# Fitting a helical minibinder to nuclear receptor 2C2-associated protein

A phenylalanine sits in a loop of nuclear receptor 2C2-associated protein, with an aspartate on one side and a second phenylalanine on the other. It is the landmark of a site built mostly from loops, where aromatic rings lie among polar and charged groups. Here a 65-residue minibinder meets that site with two helices.

The target sequence: MTHSLVCPETVSRVSSVLNRDTRQFGKKHLFDQNEETCWNSDQGPSQWVILEFPQRIRVFQLQIQFQGGFSSRRGHLEGSQGSEALSKIVDFYPEDNNSLQTFPVPAAEVDQLKVTLEDATDFFGRVVIYHLRVLGERV

The starting binder: MDKELIELLDPISELYKYFSSFLYHIQQKVKEGKKLTKNQIELLKISTKEYEDFVKKKTEEYLNQ

Predicted structure:
């Protein structure tokens, strides 16, 4: 279960953080494997996470655990290599619950990923994520 | 048909549909005998305040027409 390709050298960015309180609600909580902490976005019509890997990877699965009530009904994964523009890899459709959900990804070789979450189950468009994991192999 | 009243009530009705999803999940955790996390408590406070402010704003807009 700890096969995520996200590592300390992975650079991450997020669309927003609730009240701009990065200590309490920030992106680091996506990867700390702590059930008590999570990333909380701010309000908005869509939310995203960008990951920049230190080396090329081949992705075949995405795992996300939301807080029920602050999940997304529709998302998509984009990726690129080097200086190429991001291109779409797959759409996925999470359920509104607290489980760690698994989404298959057609094998894609990338060094940058963008996860976009739309149609939030929160009225103001916030998402809350406890864990975001990228499964695959280093190339 | 009172179009202004519909314009007040439709977004408030939508708001309650969304808020109930979070409340349901929080209630299930408590029914299982588990404690809410600090983050869940903060989310409850923030969401409640935001929803109250939204309803108040829409009601005032209607009453000031």

All structures and outcomes here are computed, with each effect drawn from a comparison of predicted interfaces and none from a measurement. Each variant is made from, and compared with, the best design so far, called the template.

## Binder His25 and the target loops

The first variant carries His25Gly, in the binder's first helix, and is predicted to bind more weakly. In the template, the histidine rests against target Gly68 and Asn97 and forms a hydrogen bond with the backbone of Asp96. With glycine, the binder cannot be placed reliably. Glycine has no side chain to make those contacts and tends to loosen helices, and either could account for the loss.

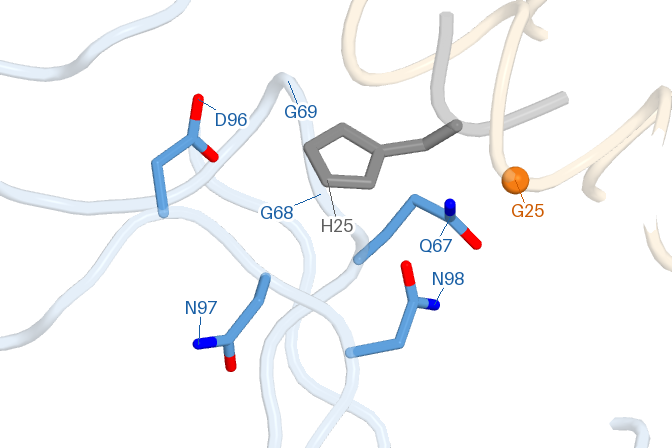
His25Gly near target Gly68, Asp96 and Asn97, with the old side chain in gray, the new one in orange and target residues in blue. Each close-up shows one of several predicted models, with close polar atoms joined by dashes; the description keeps to bonds found in a majority of the models.

His25Arg, at the same position, also underperforms in silico. Arginine offers length and hydrogen bond donors, but the prediction gives no dependable picture of where they go. A flexible, charged chain may be a poor substitute for a compact ring lying against target Gly68 and Asn97. The template keeps its histidine.

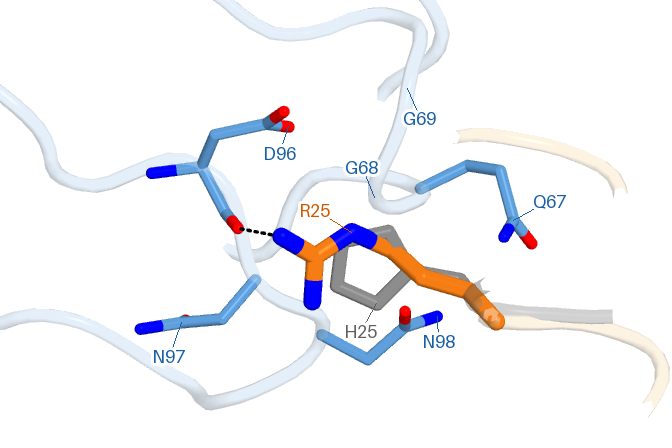
His25Arg, shown with target Gly68, Asp96 and Asn97.

## Along the second helix

Ser47Trp, in the binder's second helix, makes a poorer predicted binder. The serine only grazes target Phe70, which might suggest a gap to fill, yet the tryptophan variant settles into no clear binding arrangement. This spot may be unsuited to a large, mostly nonpolar group.

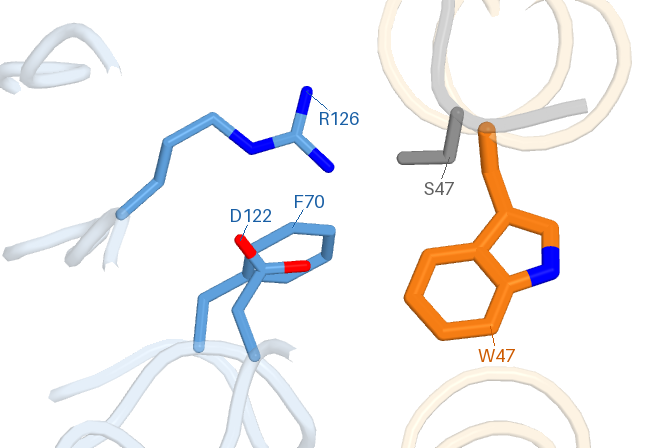
Ser47Trp beside target Phe70, Asp122 and Arg126.

With Gln40Asn, the modelled interaction is about as strong as before. The shorter amide keeps the hydrogen bond to target Gln67 and adds one to Tyr130, while binder Lys29 picks up target Gln67 and Asn98. However, binder Ser21 loses its bond to target Asp96, and binder Glu42 leaves target Phe25. Gains and losses appear to cancel, and Gln40 stays.

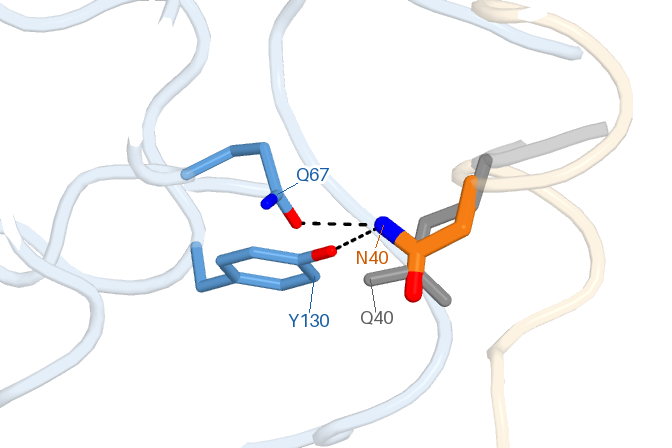
Gln40Asn with target Gln67 and Tyr130.

Glu42Ser likewise leaves predicted binding essentially unchanged. The glutamate leans on Phe25, in a target helix, and serine keeps that contact while adding a hydrogen bond to neighboring Gln24. Such a bond has to compete with water, which may be why it brings no clear benefit. The change is not carried forward.

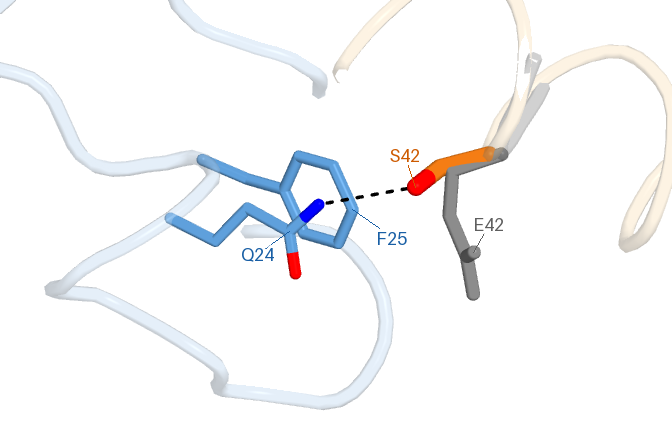
Glu42Ser next to target Gln24 and Phe25.

## The binder's leucines and isoleucine

The next variant pairs Leu15Ser with Ile46His and is disfavored by the calculation. In the template, Leu15 on the first helix covers target Phe123, the landmark phenylalanine, and its neighbor Phe124. Ile46 on the second helix meets target Leu18. The variant's placement is uncertain. Both changes put polar groups where hydrocarbon met hydrocarbon, a plausible cost, though their shares cannot be separated.

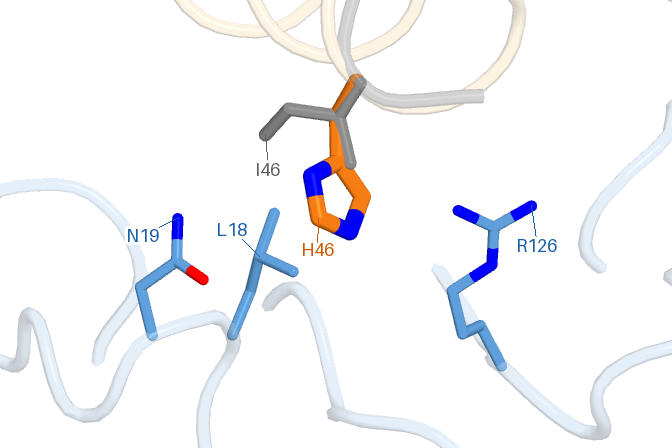
Ile46His near target Leu18, Asn19 and Arg126.

Thr37His together with Leu43Tyr is predicted to bind far more weakly. Thr37, in the loop between the binder's helices, touches target Glu36, and binder Leu43 nestles against target Phe70 and Val128. No trustworthy arrangement emerges for the variant. Tyrosine may be too long and polar for the leucine's place, but the loop change could also be responsible. Neither pair enters the template.

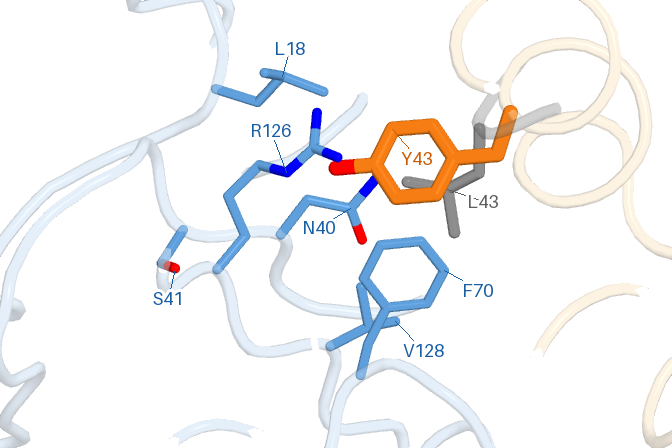
Leu43Tyr among target residues including Leu18, Phe70 and Val128.

## Polar and aromatic contacts across both helices

Tyr18Ile, on the first helix, weakens the modelled interaction. The tyrosine lies along target Thr121, Asp122 and Phe123, whereas the isoleucine variant has no well-defined position on the target. A shorter, branched side chain probably lacks the reach to cover this loop, and it has no polar tip to offer.

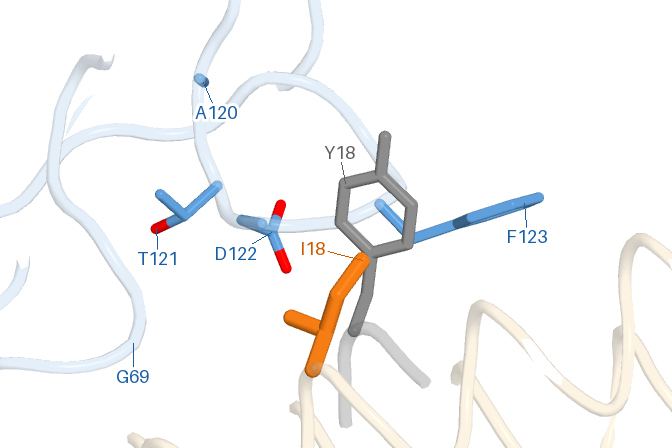
Tyr18Ile beside target Thr121, Asp122 and Phe123.

Gln40Trp, on the second helix, performs on a par with the template in silico. Like asparagine, tryptophan bonds to both target Gln67 and Tyr130, and binder Lys29 again gains contacts. Meanwhile binder Ser21 loses target Asp96, and binder Phe22 loses target Gln67. Position 40 seems to accept hydrogen bond donors of very different sizes. The starting design remains the template.

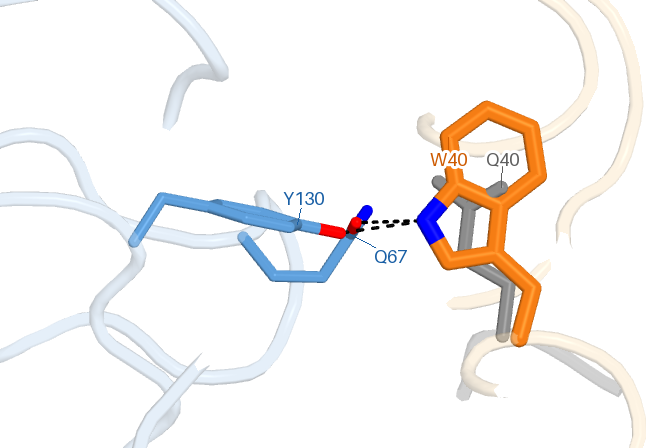
Gln40Trp with target Gln67 and Tyr130.

Tyr18Arg, back on the first helix, is predicted to bind far more tightly. Arginine keeps the tyrosine's contact with target Phe123 and adds a hydrogen bond to the backbone of Ala120. It also comes close to target Arg73, a like charge that would ordinarily count against it. The likely explanation is that its long chain can lie against the ring while delivering a donor to the backbone, which isoleucine cannot do. Arg18 joins the template.

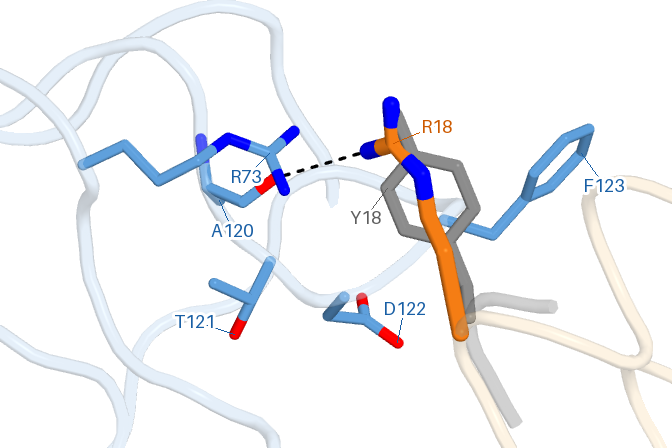
Tyr18Arg with target Arg73, Ala120 and Phe123.

On this new template, His25Phe makes no real difference to predicted binding. Phenylalanine gives up the hydrogen bond to the backbone of target Asp96 but rests against Gly68, Asp96 and Asn97. Elsewhere, binder Asn39 loses touch with the target's own Phe25. Taken with the glycine and arginine variants, this suggests that a flat ring matters more here than the hydrogen bond. His25 is retained.

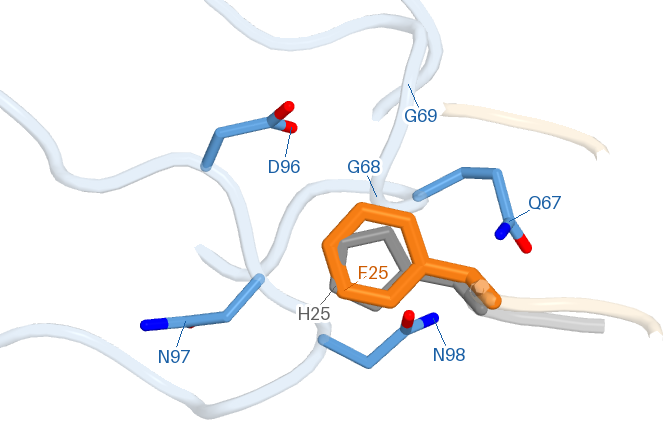
His25Phe against target Gly68, Asp96 and Asn97.

Ser47Val gives a much poorer predicted binder. Valine makes fuller contact with target Phe70 than serine does, but binder Glu50, one helical turn away, loses its hydrogen bond to target Gln43 and its contact with Phe124. The branched group may gain its own contact at its neighbor's expense. With tryptophan also disfavored, position 47 appears to suit a small polar residue, and serine stays.

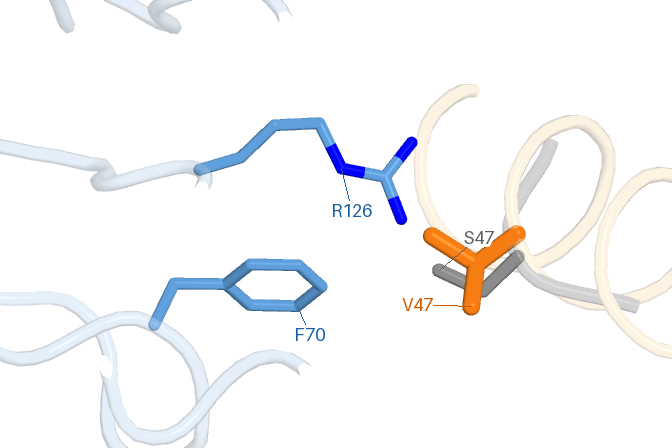
Ser47Val near target Phe70 and Arg126.

Combining Arg18Trp with His25Thr underperforms in silico. Tryptophan trades the bond to target Ala120 for one to the backbone of Gly69, and touches Phe70, Asp122, Phe123 and Phe124. Threonine bonds to target Gln67 and keeps Gly68, but gives up Asp96 and Asn97. Binder Ser21, Asn39 and Ile46 also lose their respective contacts with target Asp96, Phe25 and Leu18. Rich local packing may come at the price of the wider fit, though neither change can be blamed alone. Both are dropped.

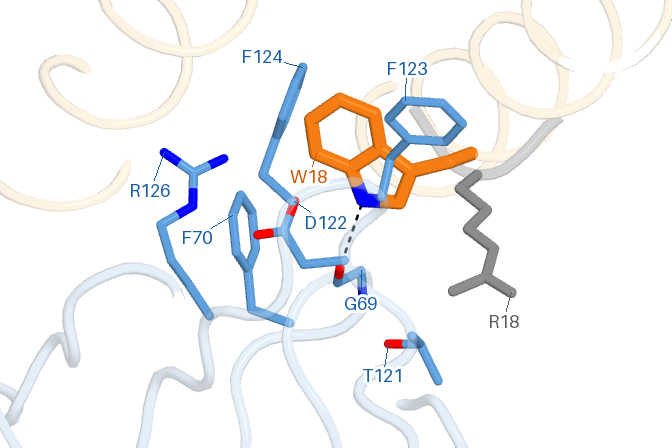
Arg18Trp among target Gly69, Phe70, Asp122, Phe123 and Phe124.

## Around target Phe70, Phe123 and Phe124

Pro11Met, early in the first helix, is favored by the calculation. Proline only brushes target Phe123, while methionine settles against the ring. Its flexible, nonpolar chain suits an aromatic surface, and replacing proline may also steady the helix by restoring a backbone hydrogen bond. The gain comes despite binder Asn39 losing contact with target Phe25. Met11 is carried forward alongside Arg18.

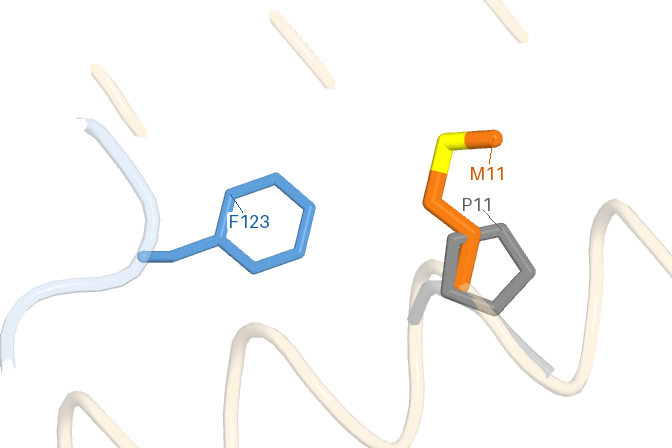
Pro11Met beside target Phe123.

After Phe22Ile, the modelled interaction holds roughly level. The phenylalanine touches target Gln67 and Phe70, and isoleucine keeps Phe70 while exchanging Gln67 for Gly69. Binder Tyr51 gains contacts with target Phe123 as binder Glu14 loses its own. Nonpolar cover for Phe70 seems sufficient here, with or without a ring. The template keeps Phe22.

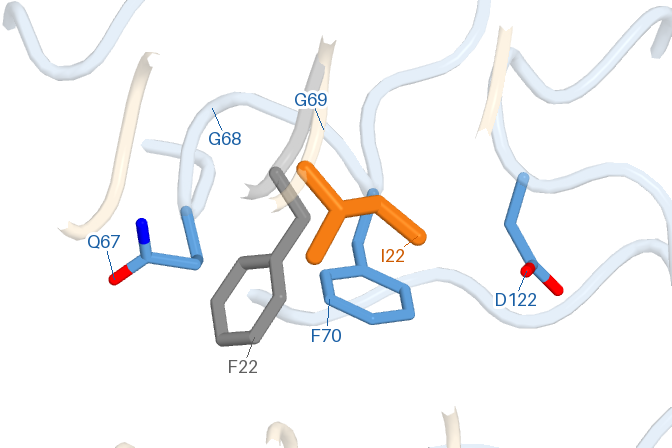
Phe22Ile with target Gln67, Gly69 and Phe70.

Tyr51Glu, on the second helix, is neither favored nor disfavored by the calculation. Tyrosine bonds to target Asp122 and leans on Phe124, whereas glutamate loses the bond and only skims the ring. A new hydrogen bond from binder Ser47 to target Arg126 may compensate. The change is not kept.

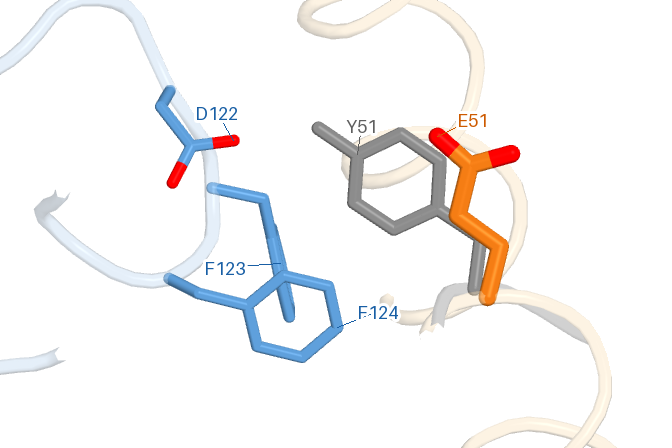
Tyr51Glu near target Asp122, Phe123 and Phe124.

Asp10Glu together with Tyr51Asn yields a better predicted binder. Position 10, on the first helix, has no lasting contact with the target before or after. Asn51 gives up the bond to target Asp122 and scarcely reaches Phe124, and binder Ser47 again bonds to target Arg126. Tyr51Glu shows the same pattern without a gain, so the contacts do not explain this result, and neither change can take the credit alone. Both enter the template.

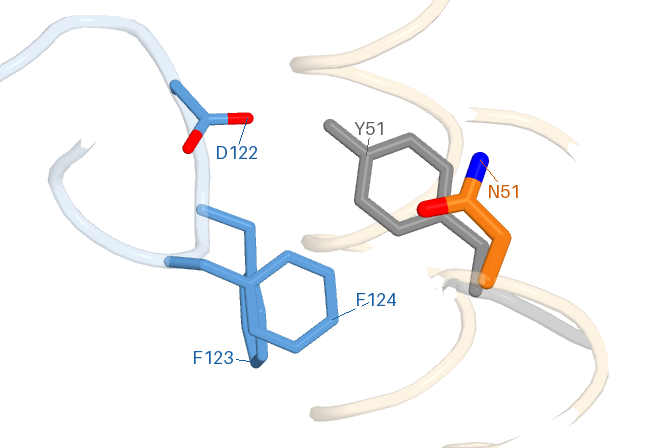
Tyr51Asn near target Asp122, Phe123 and Phe124.

## The whole interface

The best design of the series carries Asp10Glu, Pro11Met, Tyr18Arg and Tyr51Asn. It is predicted to bind far more tightly than the starting binder, and its interface is modelled with confidence.

Its sequence: MDKELIELLEMISELYKRFSSFLYHIQQKVKEGKKLTKNQIELLKISTKENEDFVKKKTEEYLNQ

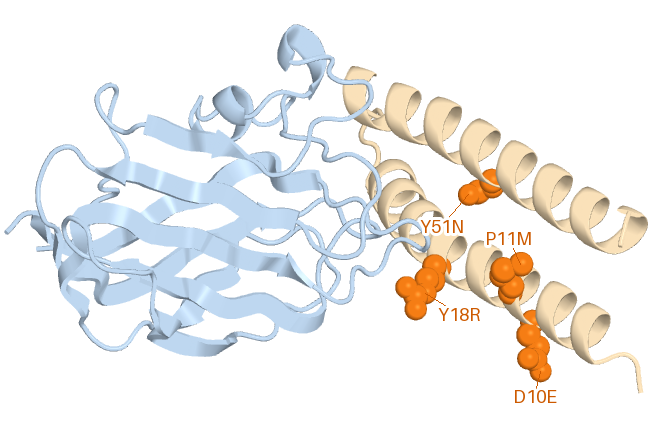
The final complex, with the target in pale blue, the binder in pale orange and side chains that differ from the start as orange spheres.

The predictions favor a binder that surrounds target Phe123 and Phe124 with nonpolar side chains: Met11 on the first ring, and Leu15 and Phe54 on both. At binder position 18 they favor arginine, which touches target Phe123 and reaches the backbone of Ala120. Further nonpolar contact comes from binder Phe22 and Leu43 on target Phe70, and from binder Ile46 on target Leu18 and Phe25. Binder position 25 does best with a flat ring, either histidine or phenylalanine.

Among the polar contacts, the calculations prefer a small serine at binder position 47. In the final design it bonds to target Arg126, which also forms a salt bridge with binder Glu50. Binder positions 22, 40, 42 and 51 tolerate the alternatives tried.

The predictions argue against glycine or arginine at binder position 25, isoleucine at 18, and valine or tryptophan at 47. They also disfavor three paired changes: polar residues at 15 and 46, histidine at 37 with tyrosine at 43, and tryptophan at 18 with threonine at 25. On this modelled surface, a new contact has to be weighed against the ones it displaces.